Researcher: The target is a bacterial SpoVG family protein.

Target sequence: MSELVVSEIQIIPVKPKDGLVAFASCIINNQLYLGSIAIYTSPSSPLGYRLAYPSRTLNNGTRISIAHPINKEAGFAIQKQIVEQYLKLMEESKW

Starting minibinder: GSSKSADRAFAAFQHLMMLLGALAVQSKEAAEFHKKIMKEFAKDQSEKSIKRLIKMIKKFLKKQGFSDKEINAHQ

Backbone model:
Amino acid sequence: MSELVVSEIQIIPVKPKDGLVAFASCIINNQLYLGSIAIYTSPSSPLGYRLAYPSRTLNNGTRISIAHPINKEAGFAIQKQIVEQYLKLMEESKW
Amino acid sequence: GSSKSADRAFAAFQHLMMLLGALAVQSKEAAEFHKKIMKEFAKDQSEKSIKRLIKMIKKFLKKQGFSDKEINAHQ
């Protein structure tokens, strides 16, 4: 399988609330729009942040994921690229 | 607005953004709408703007067939 390509990363920082620090979106392999990625502080996670992917809560309370990485390599690739972009943006905001 | 009102509005917005994001994976129309909402949110994150965006998202989701129960489940 070819390497996963993450592009057109958009990061929108928010006032921190319950660990949430930003919303993100991107394009996967130039073919799939992945919106509403949430970035949370997570001290045990790589670079100190983790991602939450789009999901729905069904009427019976069950949470289902709509889109998520299916292996560690894909998950790390997406997280690293998104979190690095977030950190770059926050560094530039400090001036 | 009070900080409690702003917190409730943001929680509703976060919930609706996650629902809209889920739909945007499946639909070009929803993906385009999601990008529009992201652009507006990036420009203005005030409580007034968030409340306006909430209204827009709820209307879109109702047209897409989401129930009021799921739309309002952020509480």
């Amino acid at each position: 399988m070819s390497e996963l390509v993450v592009s057109e990363i958009q990061i929108i920082p928010v006032k921190p609330k319950d660990g949430l620090v930003a919303f993100a979106s991107c394009i996967i392999n130039n073919q799939l729009y992945l919106g509403s990625i949430a970035i949370y502080t997570s001290p045990s996670s790589p670079l100190g942040y983790r991602l939450a992917y789009p999901s729905r809560t069904l009427n019976n309370g069950t949470r289902i994921s709509i889109a998520h990485p299916i292996n560690k390599e894909a998950g790390f690739a997406i997280q690293k690229q998104i979190v690095e972009q977030y950190l770059k943006l926050m560094e530039e905001s400090k001036w | 607005g009070s900080s409690k009102s702003a917190d409730r509005a943001f929680a509703a917005f976060q919930h609706l953004m996650m629902l809209l994001g889920a739909l945007a994976v499946q639909s070009k129309e929803a993906a385009e709408f999601h990008k529009k909402i992201m652009k507006e949110f990036a420009k203005d994150q005030s409580e007034k703007s968030i409340k306006r965006l909430i209204k827009m998202i709820k209307k879109f989701l109702k047209k897409q067939g989401f129930s009021d129960k799921e739309i309002n489940a952020h509480q």

All structures and binding outcomes here are computed, not measured, and may be mistaken.

How would M38N change the binder's engagement with the target?

Modeller: It is predicted to weaken engagement greatly. In the binder's second helix, M38 rests against target Q10, I12, F23 and A24. With asparagine there, no reliable bound arrangement emerges. A short, polar side chain probably cannot cover this largely hydrophobic patch. The starting design stays.

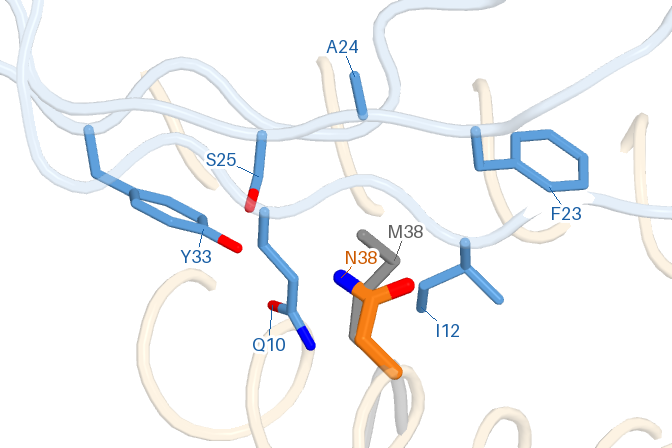
M38N overlaid on the earlier pose near target Q10, I12, F23 and A24, with the old side chain gray, the new one orange and target residues blue. Dashes in these pictures mark polar contacts in a single prediction; the text follows the consensus of the predictions, so the two can differ.

Researcher: Is K35Y+F66Q likely to make the binder stickier?

Modeller: No, it is expected to be far less sticky, and is set aside. Binder K35, in the second helix, lies against target Y33, while the binder's loop residue F66 meets target R56. The variant cannot be placed with confidence. Crowding Y33 or removing a ring beside R56 could hurt, but the effects cannot be separated.

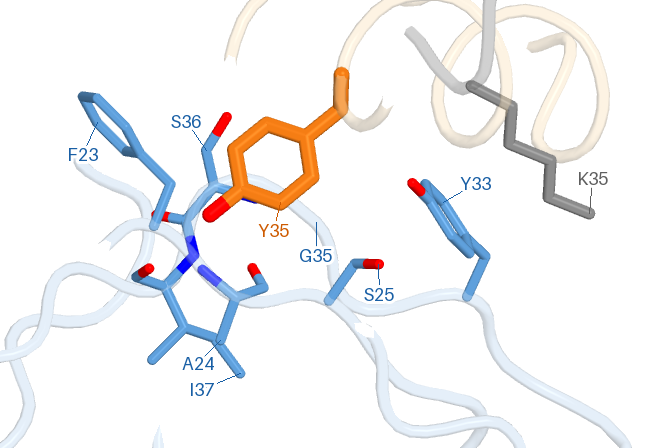
K35Y overlaid on the earlier pose, near target F23, Y33 and S36.

Researcher: What's the binding verdict on H74Y?

Modeller: Indifferent: no real change is predicted. This position lies in the binder's terminal loop, where neither histidine nor tyrosine keeps a steady hold on the target. H74 stays.

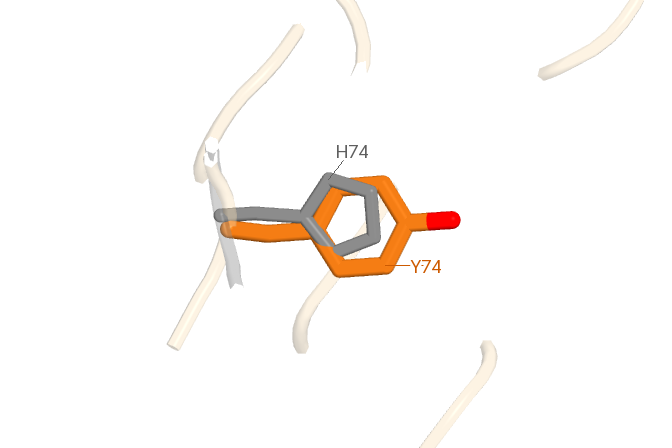
H74Y, with no target residue near enough to be drawn.

Researcher: How would V25F change engagement?

Modeller: It leaves predicted engagement about the same. V25, in the binder's first helix, touches target I66 and A67. Phenylalanine keeps those and reaches target L32. There seems to be room for a ring but little reward for it, so valine remains.

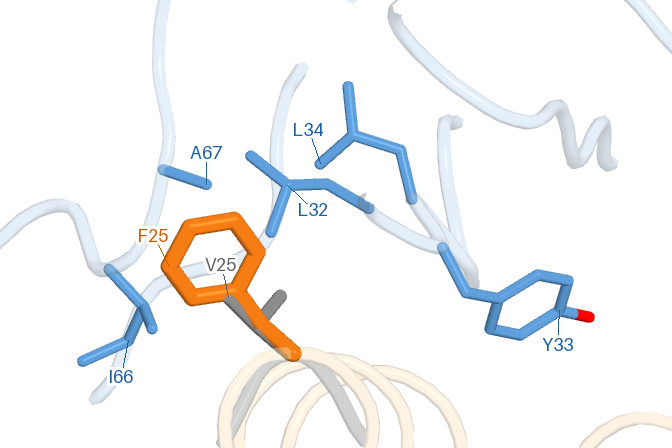
V25F beside target L32, I66 and A67.

Researcher: Is F10L+V25Y+H34M likely to make it stickier?

Modeller: No, the prediction is much less sticky, and the starting design stands. Binder F10, in the first helix, covers target V14, L20 and F23, and binder V25 meets target I66 and A67. Binder H34, in the second helix, hydrogen-bonds to target Y33 and S36. The variant has no dependable pose. Methionine is a poor substitute for those bonds, though any of the mutations could be responsible.

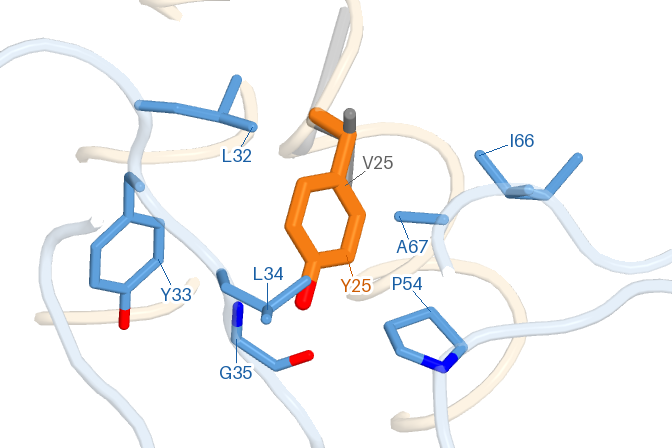
V25Y overlaid on the earlier pose, near target L32, I66 and A67.

Researcher: What's the verdict on D7W?

Modeller: Unfavorable: weaker predicted binding, so it is dropped. D7, early in the binder's first helix, sits against target K17, and with tryptophan the binder's placement becomes uncertain. An acidic side chain plausibly suits that lysine better than a bulky neutral ring.

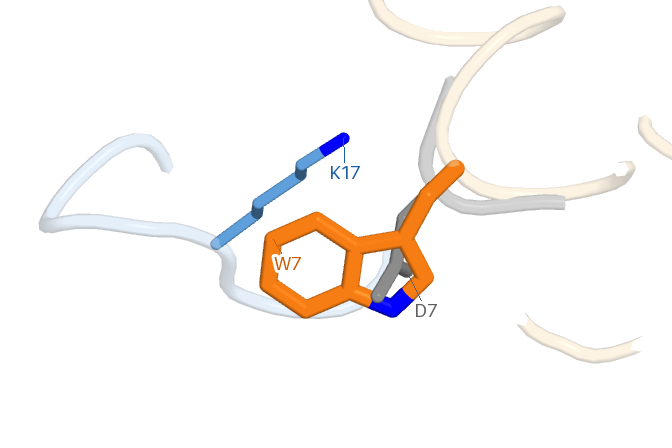
D7W beside target K17.

Researcher: How would Q26F+H34D+F41L affect engagement?

Modeller: It weakens modelled engagement, and none of these is kept. In the binder's first helix, F26 reaches target I66, where glutamine has no steady contact. Binder D34 preserves the hydrogen bonds to target Y33 and S36. In the second helix, L41 retains target I12 and F23 but loses V14. Elsewhere, binder F13 gains target F23 and binder M38 loses target Q10. These mixed shifts don't clearly explain the decline.

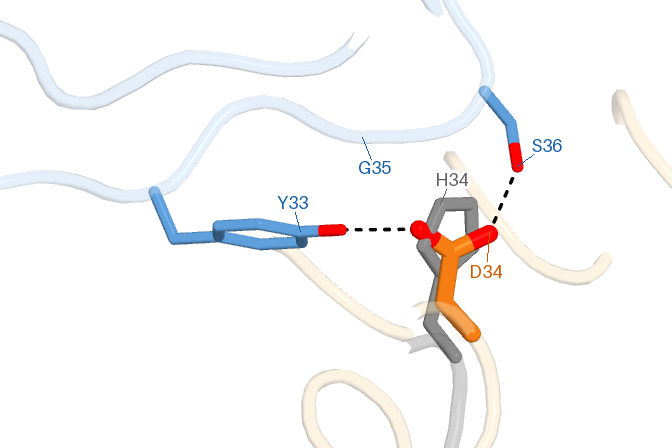
H34D with target Y33, G35 and S36.

Researcher: Is F41G likely to make the binder stickier?

Modeller: No, it is predicted to be far less sticky. Binder F41 spans target I12, V14 and F23, and with glycine no convincing complex appears. Removing the side chain probably uncovers that hydrophobic patch and may loosen the helix. The mutation is discarded.

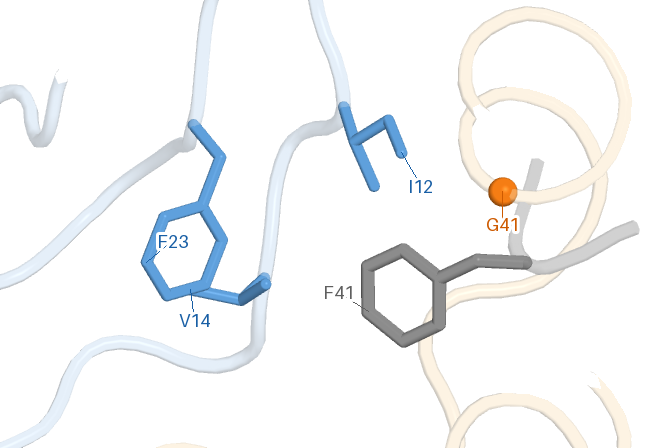
F41G facing target I12, V14 and F23.

Researcher: What's the binding verdict on A31V?

Modeller: Favorable: stronger predicted binding. From the binder's second helix, both alanine and valine touch target Y33, but valine may cover more of its ring. Binder M18 also gains target P54, while binder M38 loses target Q10 and F23. This becomes the best design so far, and the next mutations build on it.

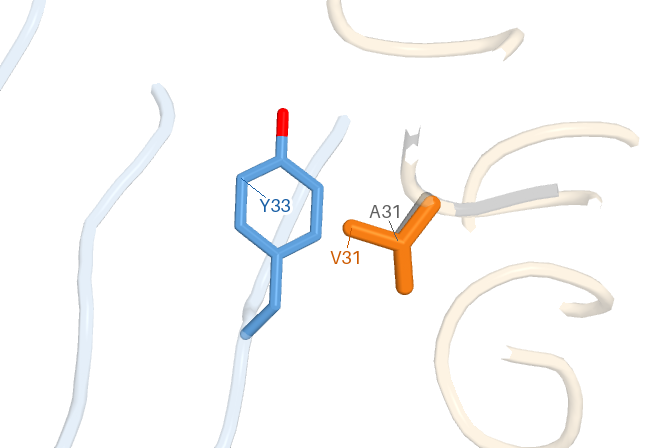
A31V against target Y33.

Researcher: How would L19Q+V31I+H34M change engagement?

Modeller: It sharply weakens predicted engagement and is not kept. Beforehand, L19 in the binder's first helix grazes target S55 and R56, binder V31 meets target Y33, and binder H34 hydrogen-bonds to target Y33 and S36. Afterward, no pose is trustworthy. H34M again accompanies a large loss, suggesting those bonds matter, though it is not isolated.

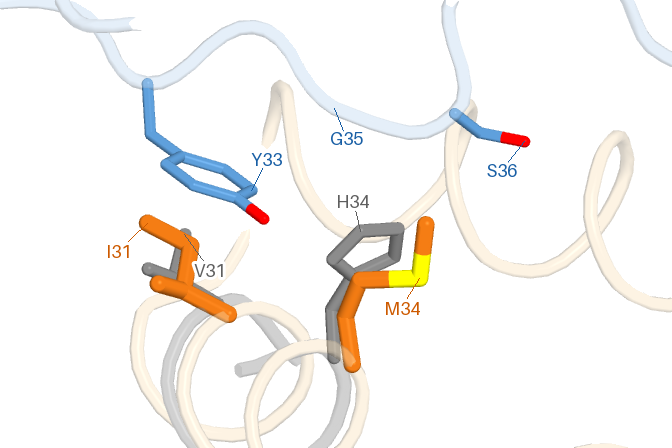
H34M+V31I near target Y33, G35 and S36.

Researcher: Is Q14Y likely to make the binder stickier?

Modeller: Yes, it is expected to be stickier. Q14, in the binder's first helix, touches target F23 and hydrogen-bonds to target Y40. Tyrosine keeps both and adds target L20 and A38. Its ring appears to fill a hydrophobic space while still offering a polar tip. Binder F10 loses target V14 and binder M18 loses target P54, but Q14Y joins A31V in the best design so far.

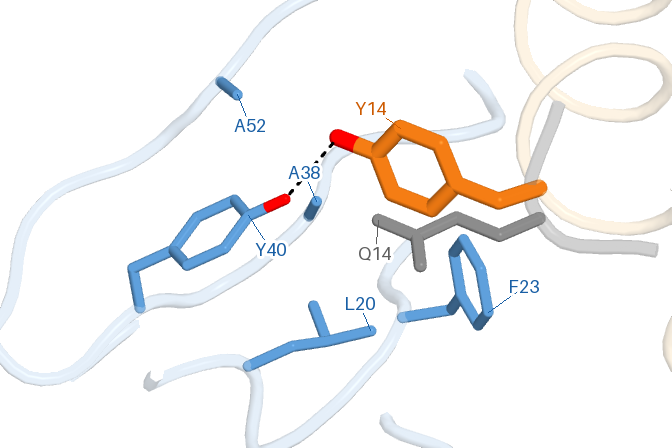
Q14Y among target L20, F23, A38 and Y40.

Researcher: What's the verdict on H15Y+F66V?

Modeller: Favorable: computed binding is stronger, and both carry forward. H15, in the binder's first helix, has no steady partner, whereas tyrosine lies against target T57 and hydrogen-bonds to it. Binder V66 only brushes target R56, which the phenylalanine rests against. The new T57 contact is a plausible source of the gain, but neither mutation can be credited alone.

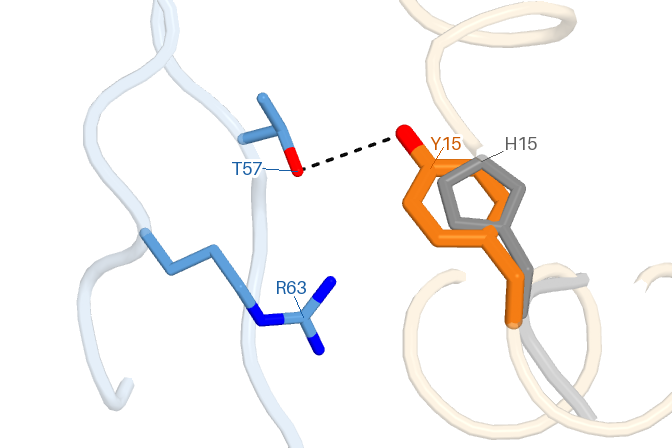
H15Y near target T57 and R63.

Researcher: How would Y14A+K35M change engagement?

Modeller: It is predicted to weaken engagement greatly, so both are dropped. Binder A14 scarcely reaches target F23 and gives up tyrosine's contacts with target L20, A38 and Y40. Binder M35 still meets target Y33, as lysine does, while binder Y15 loses its packing against target T57. The missing ring at position 14 looks the likelier cause, though K35M may contribute.

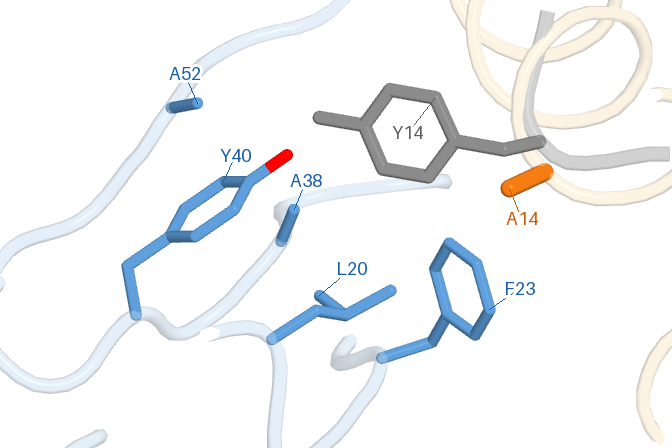
Y14A among target L20, F23, A38 and Y40.

Researcher: Is V25L likely to make it stickier?

Modeller: No, predicted stickiness is about unchanged. Like phenylalanine at this binder position, leucine adds target L32 to the existing I66 and A67 contacts. Binder F13 also picks up target F23. Extra contact brings no clear benefit here, and valine stays.

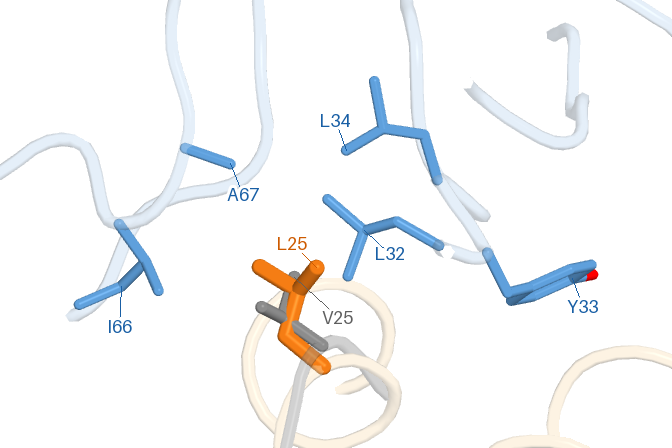
V25L beside target L32, I66 and A67.

Researcher: What's the binding verdict on A11G+F41V+A42K?

Modeller: Favorable: stronger modelled binding, making this the best design so far. In the binder's first helix, G11 just grazes target K17, where alanine has no steady contact. In the second, V41 keeps target I12 but gives up V14 and F23, and binder K42 meets I12 as alanine does.

The first helix seems to resettle. Binder Y14 gains target V14 and a hydrogen bond to the target K15 backbone, while leaving A38. Binder F10 trades target L20 for K15, and binder D7 stops packing against target K17. This rearrangement may offset the smaller residue at 41, but no single mutation can take the credit.

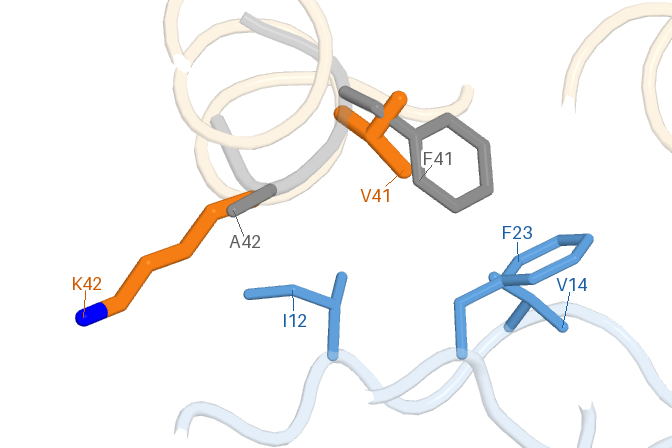
F41V+A42K near target I12, V14 and F23.

Researcher: How would Y14L+L19W change engagement?

Modeller: Predicted engagement is much weaker, and neither is kept. Binder L14 retains target L20 and F23 but loses V14, K17 and the bond to the K15 backbone. Binder W19 lies against target R56 just as leucine does, while binder Y15 loses its hydrogen bond to target T57. Position 14 may need tyrosine's reach and hydroxyl, although the bulky tryptophan could also disturb the fit.

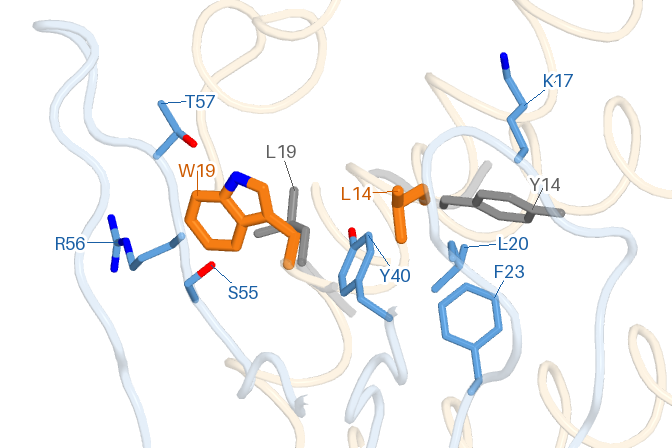
Y14L+L19W with target K17, L20, F23, R56 and T57.

Researcher: Is G21P likely to make the binder stickier?

Modeller: No, it is expected to be far less sticky, so glycine stays. G21, in the binder's first helix, lightly touches target G35, S36 and P54. Proline presses against them, but binder M18 loses target S36 and A38, and binder Y15 loses its bond to target T57. Proline lacks the backbone hydrogen a helix needs, so it probably distorts the helix or crowds this close approach.

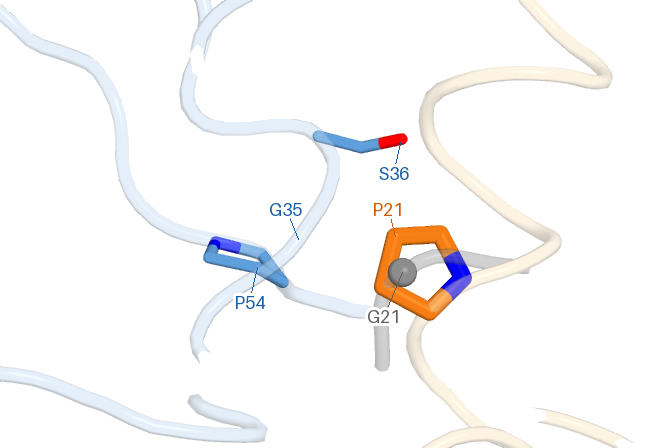
G21P facing target G35, S36 and P54.

Researcher: Which design is best overall?

Modeller: The one carrying A11G+Q14Y+H15Y+A31V+F41V+A42K+F66V. It is predicted to bind far better than the start, with a confidently modelled interface.

Its sequence: GSSKSADRAFGAFYYLMMLLGALAVQSKEAVEFHKKIMKEVKKDQSEKSIKRLIKMIKKFLKKQGVSDKEINAHQ

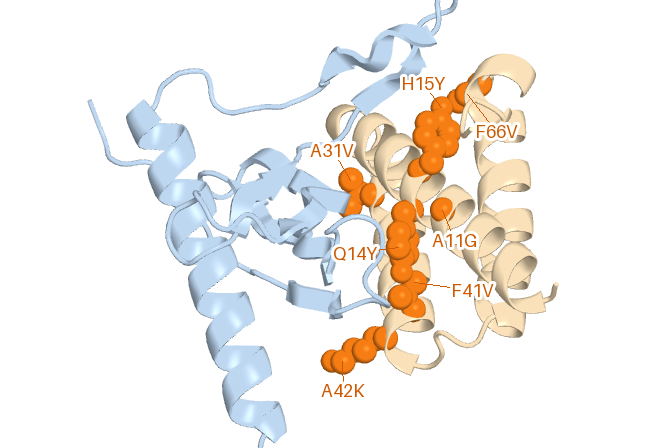
The whole final complex, with the target pale blue, the binder pale orange and side chains that differ from the start as orange spheres.

Researcher: What does this target want from a binder?

Modeller: The predictions favor two helices that cover its hydrophobic patches and place hydrogen bonds alongside. On the binder's first helix, the clearest preference is tyrosine at 14, spanning target V14, K17, L20 and F23 and bonding to the K15 backbone. Tyrosine at 15 appears to suit target T57, though its gain comes paired with F66V. Binder M17 and M18 supply nonpolar contact around target F23, and binder L19, A22 and L23 flank target R56. Valine seems enough at binder position 25.

On the second helix, they favor valine over alanine at 31, against target Y33, and probably a hydrogen-bonding residue such as histidine at 34, for target Y33 and S36. Target I12 is covered by methionine at 38 and a hydrophobic side chain at 41, where valine serves alongside A11G+A42K. In the final model, acidic binder residues D7 and E70 form salt bridges with target K17 and R56, respectively.

In the binder, the predictions argue against tryptophan at 7, proline at 21, asparagine at 38 and glycine at 41. Shrinking Y14 or replacing H34 with methionine also looks risky, although that evidence comes only from combined mutations.